# Fitting a minibinder to a DUF7683 domain

A tryptophan in a loop was the most distinctive residue of this site, which also took in acidic loop residues and several strand positions. The target was a DUF7683 domain-containing protein from Sphingobacterium, possibly a single domain of it, and the binder was a helical miniprotein of 94 residues. All structures and binding effects here are model predictions, not experimental findings.

Target: MKLERVIEVYRKKDECHINSYVINLDAEGILEVLDDLILNEDDWPEEIYDPYYLTESQVERLKPFLTEPLHTDFENNLYELMCYGVE

Starting binder: SLKQEQSYKTFLEILEEGQKNEKVKEFKEKIKEKGPDGIEKHLKEFLELLEEVIKEIKDKADSEDNEELEDFYKLLYIEYKRIEARSNRLLASQ

Predicted structure:
Amino acid sequence: MKLERVIEVYRKKDECHINSYVINLDAEGILEVLDDLILNEDDWPEEIYDPYYLTESQVERLKPFLTEPLHTDFENNLYELMCYGVE
Amino acid sequence: SLKQEQSYKTFLEILEEGQKNEKVKEFKEKIKEKGPDGIEKHLKEFLELLEEVIKEIKDKADSEDNEELEDFYKLLYIEYKRIEARSNRLLASQ
Repeated sequence: MKLERVIEVYRKKDECHINSYVINLDAEGILEVLDDLILNEDDWPEEIYDPYYLTESQVERLKPFLTEPLHTDFENNLYELMCYGVE
Repeated sequence: SLKQEQSYKTFLEILEEGQKNEKVKEFKEKIKEKGPDGIEKHLKEFLELLEEVIKEIKDKADSEDNEELEDFYKLLYIEYKRIEARSNRLLASQ
């Protein structure tokens, strides 16, 4: 099973989807970087299947691991960690 | 959005796997008449049916000790949680 974790960017005003950034880490790597991520009770431990809103600090820590540069605008945008199945 | 519409179409195909379920069949007829916009009008019912089908798949995976079917269940769970989060945002905006 192939999974991909992504930062999804949405505009705060209308929740319009702006862009997606693939994270070049598996779930274990993400949990090491985001040691303050509290998983939902119904999520799998160490798997990160649920979506999670990301704080400014969490997004900044993930930036070095993105496949493309992310230019953040926390005043106007929301950032969400999402899991996708890949072919 | 386009991704959201494609996710709904994908989940309608998954609901076809549960075609023995009359509630699933009736829901699919509703969506045919209204397309993707119809899914958003019936989003709570759609999520309940999707959860039922996903549970049937998990129960089968468990009973058969089938790793491939277990992986399929996990992928469906991931898709369901994304739609659930989207649905909660839409309902909150009303």

The binder initially lay with helix 4 along the target, from M1, W44 and Y49 past D50 to E15 and E80. Each step was compared with the working design, the best one up to that point.

## 1. K3→H

Binding was evaluated for K3→H, which was predicted neither to help nor to hurt. In helix 1, the lysine had only grazed target E8 and Y84, whereas histidine rested against target H17. Binder R82 also lost its hydrogen bond to the target C83 backbone, so gain and loss may have cancelled. The swap was not kept.

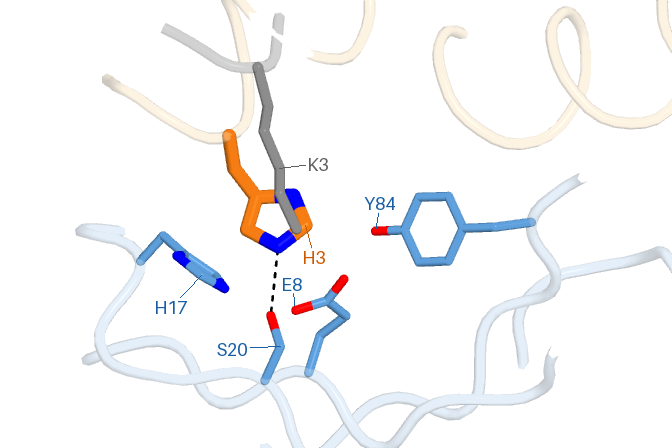
K3→H near target E8, H17 and Y84, with the old side chain gray, the new one orange and target residues blue. These views use one predicted model apiece and draw its polar contacts as dashes; the text counts only contacts that most of the models share.

## 2. D71→P/Y73→E/R89→K

D71→P/Y73→E/R89→K gave a worse predicted binder, with no reliable pose. Along helix 4, D71 had touched target M1, Y73 had packed on W44, and R89 had formed salt bridges with E15 and E80. Proline can disrupt a helix, glutamate lacks a ring and lysine has less reach than arginine, so any could have contributed.

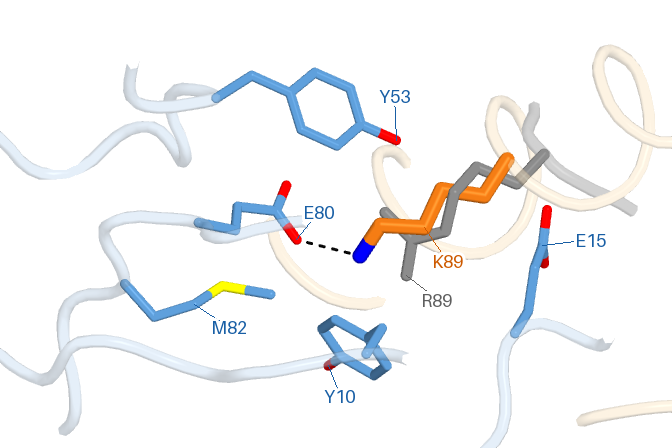
R89→K near target Y10, E15 and E80.

## 3. K74→Y

With K74→Y, predicted binding went up sharply. The tyrosine met the same target residues as the lysine, M1, W44 and Y49, and a ring plausibly suited that largely nonpolar patch. Binder K58 gained a hydrogen bond to the target D42 backbone, while Y77 and K81 lost their links to D42 and Y73 left W44. This became the working design.

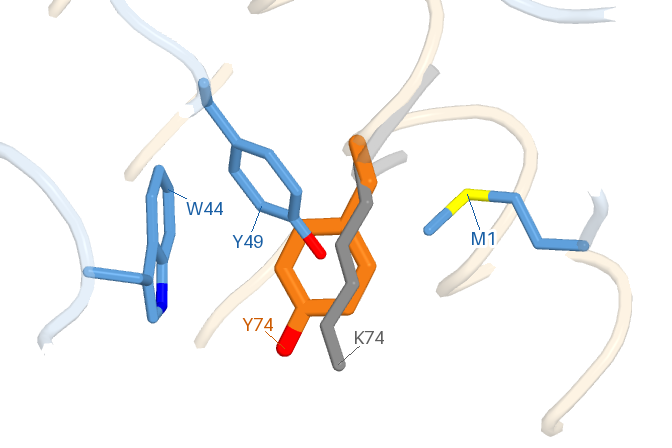
K74→Y against target M1, W44 and Y49.

## 4. N66→D

N66→D was binding-neutral in the model. Neither side chain made a lasting target contact from this binder loop, so the added charge probably had little to act on. The asparagine stayed.

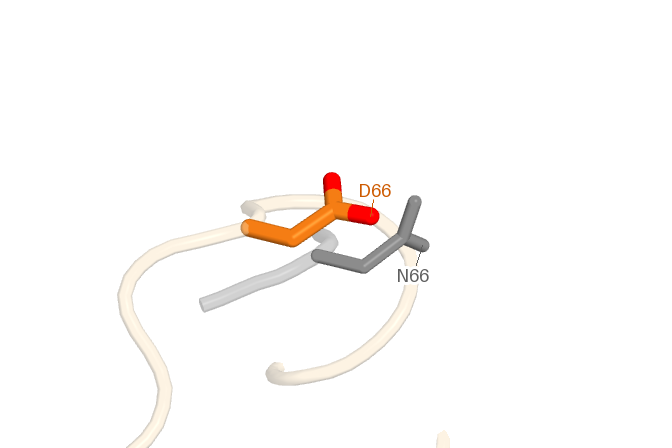
N66→D, with no target residue close enough to draw.

## 5. G38→N/D62→E/Y74→K

The G38→N/D62→E/Y74→K change seemed to help predicted binding greatly. Loop position 38 stayed clear of the target, and position 62 in helix 3 gave up a faint contact with target W44, which neighbouring binder A61 now packed against. The restored K74 still met M1, W44 and Y49.

Reversing a favorable swap within another large gain was surprising, and the contacts did not really explain it. No single swap could take the credit, and all three were carried forward.

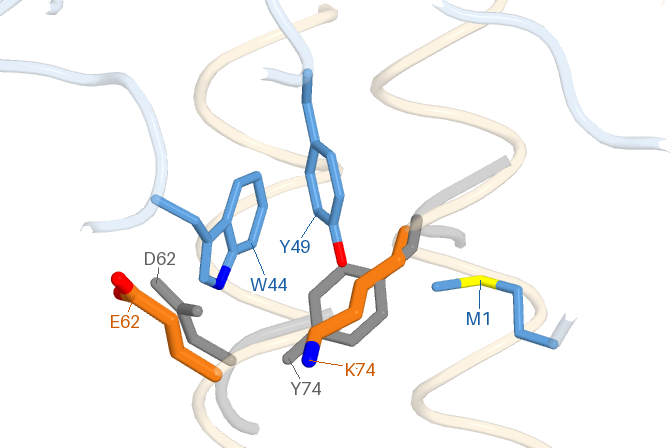
Y74→K and D62→E near target M1, W44 and Y49.

## 6. D71→A

Binding was evaluated for D71→A, which hurt the prediction badly and left the pose uncertain. The aspartate's only target partner had been M1. Alanine suits helices, so the loss more likely reflected the missing carboxylate or its packing, though so modest a contact hardly explained the size.

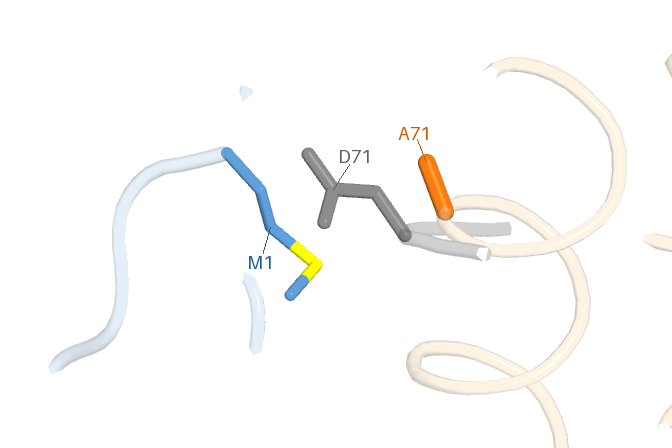
D71→A beside target M1.

## 7. R82→Y

R82→Y made a worse binder in the model. Tyrosine kept the packing on target M82 and Y84 but lost arginine's hydrogen bond to the C83 backbone. A rigid ring was presumably less able to bring a donor to that strand.

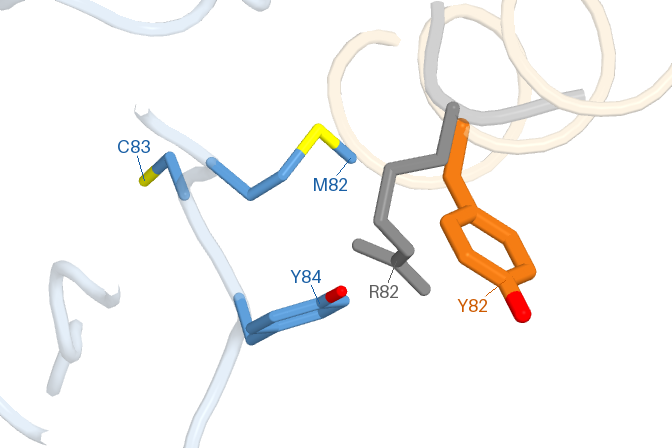
R82→Y against target M82, C83 and Y84.

## 8. K58→Y/L75→M/Y77→R

When K58→Y/L75→M/Y77→R was applied, predicted binding fell steeply and the binder could not be placed with confidence. K58 had bonded to the target D42 backbone and packed on W44, while L75 had touched M1. Y77 had lain against W44, Y49 and D50, hydrogen-bonding to the last. Losing its ring was a plausible cause, but the swaps could not be separated.

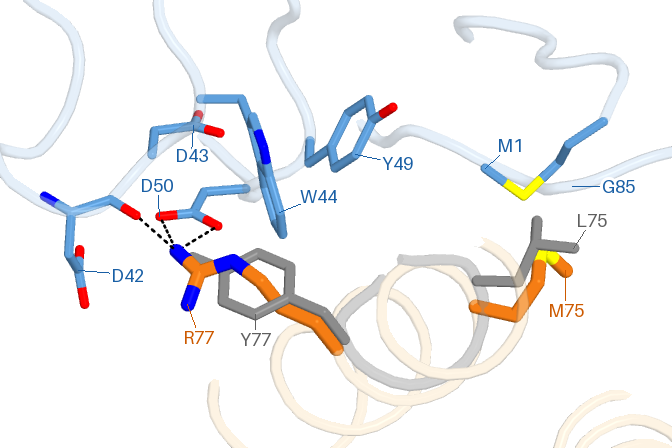
Y77→R and L75→M near target M1, W44, Y49 and D50.

## 9. K74→P/A85→E/R89→N

K74→P/A85→E/R89→N was a large predicted loss, without a dependable pose. Proline replaced K74's packing side chain in mid-helix, and a bulkier acid stood where A85 had met target P51. Asparagine, short and neutral, could not reproduce R89's salt bridge to target E80 and was unlikely to match its hydrogen bond to Y10.

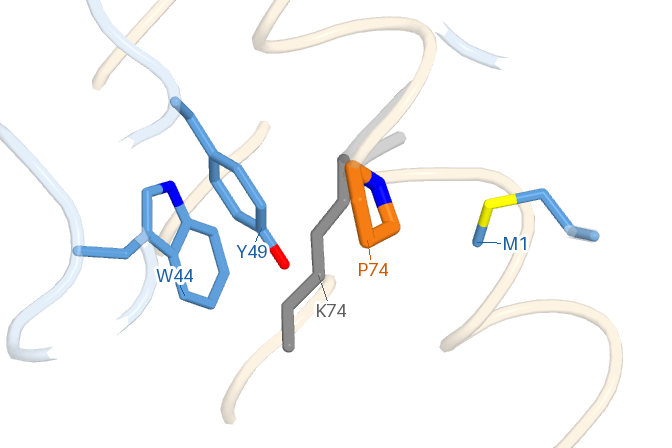
K74→P near target M1, W44 and Y49.

## 10. K58→R/K74→E/Y77→D

The K58→R/K74→E/Y77→D change seemed to hurt predicted binding severely, and no convincing pose emerged. All three original side chains had packed on target W44. Arginine preserved the charge at 58, but the new acids faced a loop carrying D42, D43 and D50, so repulsion may have compounded lost packing.

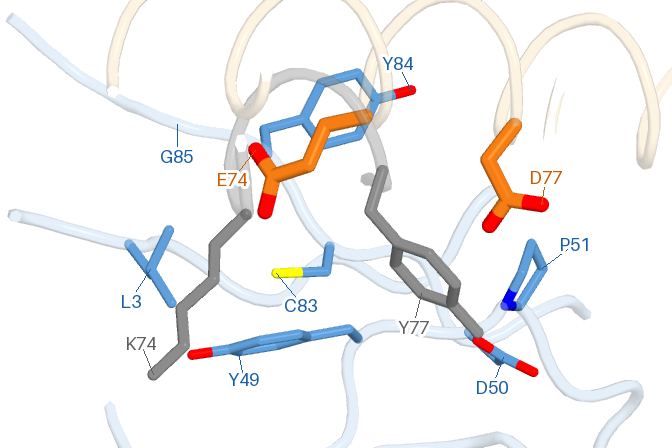
Y77→D and K74→E, with the variant laid onto the earlier design's pose, near target Y49, D50 and P51.

## 11. Y77→R/K81→L/R82→Q

Binding was evaluated for Y77→R/K81→L/R82→Q, which did heavy damage in the model and left the placement unresolved. The swaps removed Y77's ring, the K81 charge that had paired with target D50, and the arginine that had reached the C83 backbone. Together they probably stripped too much from the middle of the interface.

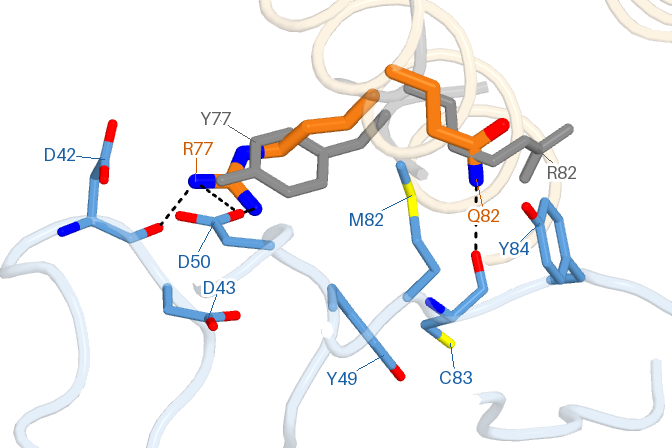
Y77→R and R82→Q near target Y49, D50, M82 and C83.

## 12. R82→K

R82→K brought no real change in predicted binding. Lysine kept both the packing on target M82 and Y84 and the bond to the C83 backbone, suggesting that a long, flexible donor sufficed. Elsewhere, binder R89 picked up target Y53 but lost its bond to Y10, I78 left L3, and K81 left P51. The working design kept arginine.

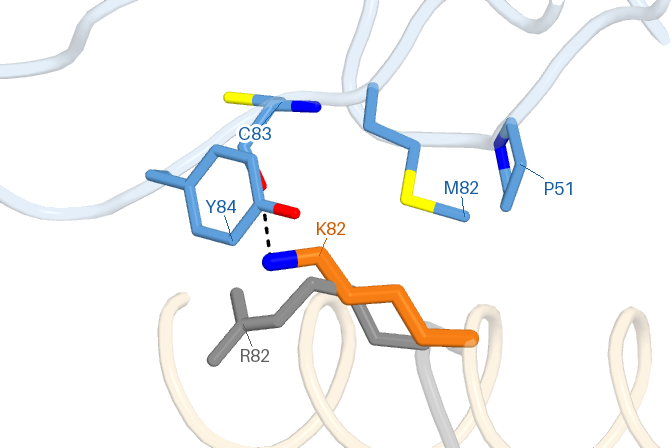
R82→K beside target P51, M82, C83 and Y84.

## 13. L75→I/R82→K/L90→Q

With L75→I/R82→K/L90→Q, computed binding went down sharply. I75 still touched target M1, K82 kept arginine's contacts, and position 90 stayed off the interface. However, binder K58 lost its bond to D42, Y77 lost its bond to D50, and A61 left W44, while binder E84 came near the like-charged target D42.

Since R82→K alone had been neutral, suspicion fell on the other swaps or the combination. Isoleucine's branching, for example, may have disturbed the helix.

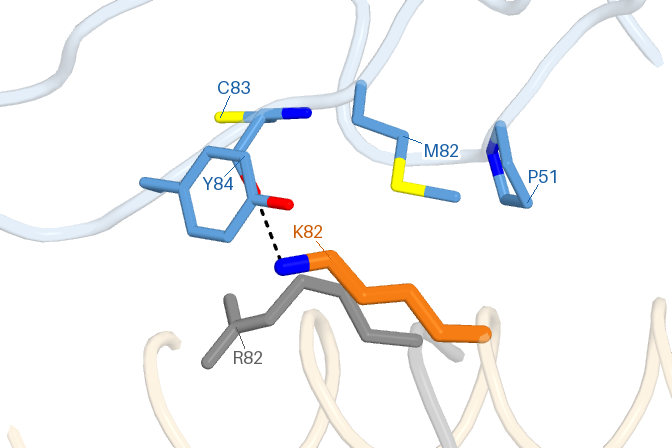
R82→K, as part of the triple swap, beside target M82, C83 and Y84.

## 14. K74→L

K74→L was a loss for predicted binding. Leucine held on to target M1 and W44 but missed Y49, which both lysine and tyrosine had reached. Length therefore appeared to matter more here than hydrophobicity alone.

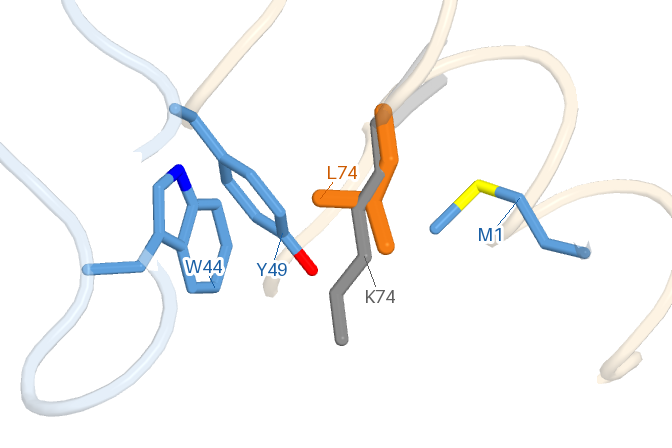
K74→L near target M1, W44 and Y49.

## 15. R82→A

The R82→A change seemed to weaken modelled binding greatly. Alanine retained target Y84 but lost M82 and the bond to C83. Binder K58 and A61 also came away from the W44 loop, and new contacts, including binder E79 to the target G85 backbone, evidently did not compensate. The larger loss than with tyrosine suggested that packing counted alongside the hydrogen bond.

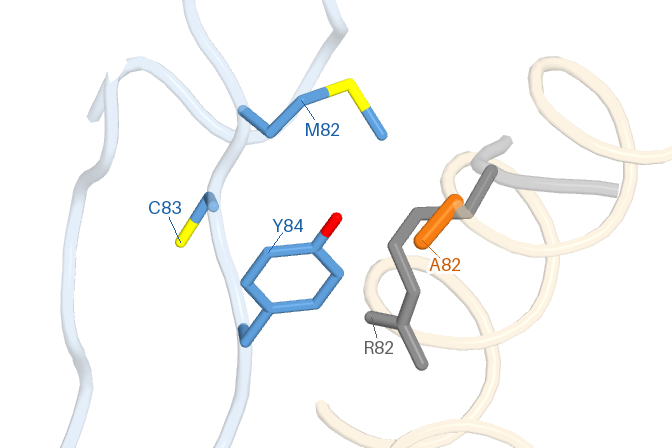
R82→A near target M82, C83 and Y84.

## 16. R89→M/A92→N/S93→R

Binding was evaluated for R89→M/A92→N/S93→R, which hurt considerably in the prediction. Methionine still packed on target Y10 and E15 but offered neither the hydrogen bond to Y10 nor the salt bridge to E80. Position 92 lost its slight touch on E15, and 93 remained marginal. The pose shifted, and binder K58 and A61 left W44. The lost charge at 89 was a likely contributor, though it was not tested alone.

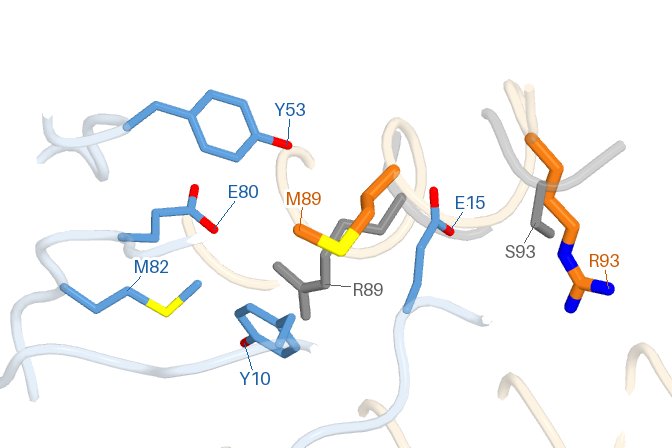
R89→M and S93→R near target Y10, E15 and E80.

## 17. A85→G

A85→G gave a far worse predicted binder, with no trustworthy pose. Alanine's methyl group had rested on target P51. Glycine removed that group and tends to loosen helices, and either effect could have mattered.

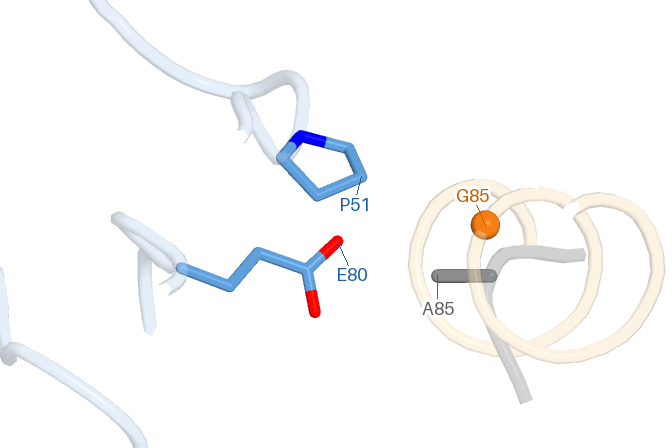
A85→G near target P51 and E80.

## 18. K58→P

Once K58→P was applied, predicted binding dropped heavily. Proline made no lasting target contact, giving up the bond to the D42 backbone and the packing on W44. Binder A61 left W44, K81 left P51, and R82 lost its bond to C83, consistent with a disturbance in helix 3 spreading across the interface.

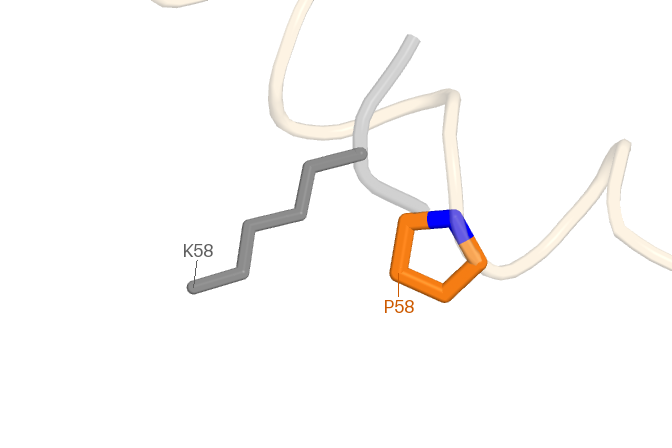
K58→P, with the old binder laid onto the new pose and no target residue close enough to draw.

## 19. K81→Y

K81→Y was a large loss for computed binding, and the pose became doubtful. Lysine had packed on target D50 and P51 and formed a salt bridge with D50. A bulky, neutral ring could not supply that charge and may have crowded the loop.

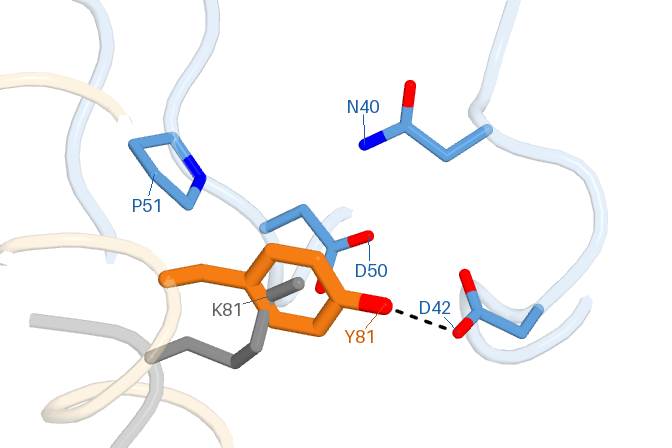
K81→Y near target D42, D50 and P51.

## The resulting design

The best design came from step 5, with a confidently modelled interface and far better predicted binding than the start. It differed only by G38→N/D62→E, neither in steady contact with the target, so any benefit was presumably indirect.

Final binder: SLKQEQSYKTFLEILEEGQKNEKVKEFKEKIKEKGPDNIEKHLKEFLELLEEVIKEIKDKAESEDNEELEDFYKLLYIEYKRIEARSNRLLASQ

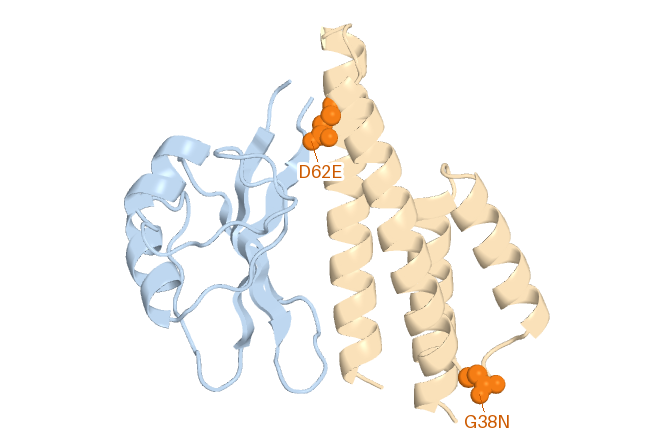
The final complex, with the target pale blue, the binder pale orange and side chains that differ from the start as orange spheres.

## What this target wanted

The predictions favored an intact helix 4, supported by K58 and A61 of helix 3 at the target's W44 loop. Binder position 74 did best with a side chain long enough to span target M1, W44 and Y49, as lysine and tyrosine did. D71 and L75 flanked M1, I78 covered L3, Y49 and C83, and Y77 offered a ring to W44 and Y49 and a hydroxyl to D50, although 75 and 77 changed only in combinations and 78 was never varied.

Further along, the model preferred lysine at 81 for target D50, arginine or lysine at 82 for the C83 backbone, and alanine at 85 against P51. Arginine at 89 suited Y10 and E80, again judged only from combined swaps. The predictions argued against proline or glycine in the contacting helices, trimming 71 or 82 to alanine, new acids facing the acidic loop, and neutral replacements for the basic residues that reached the target's carboxylates and backbone.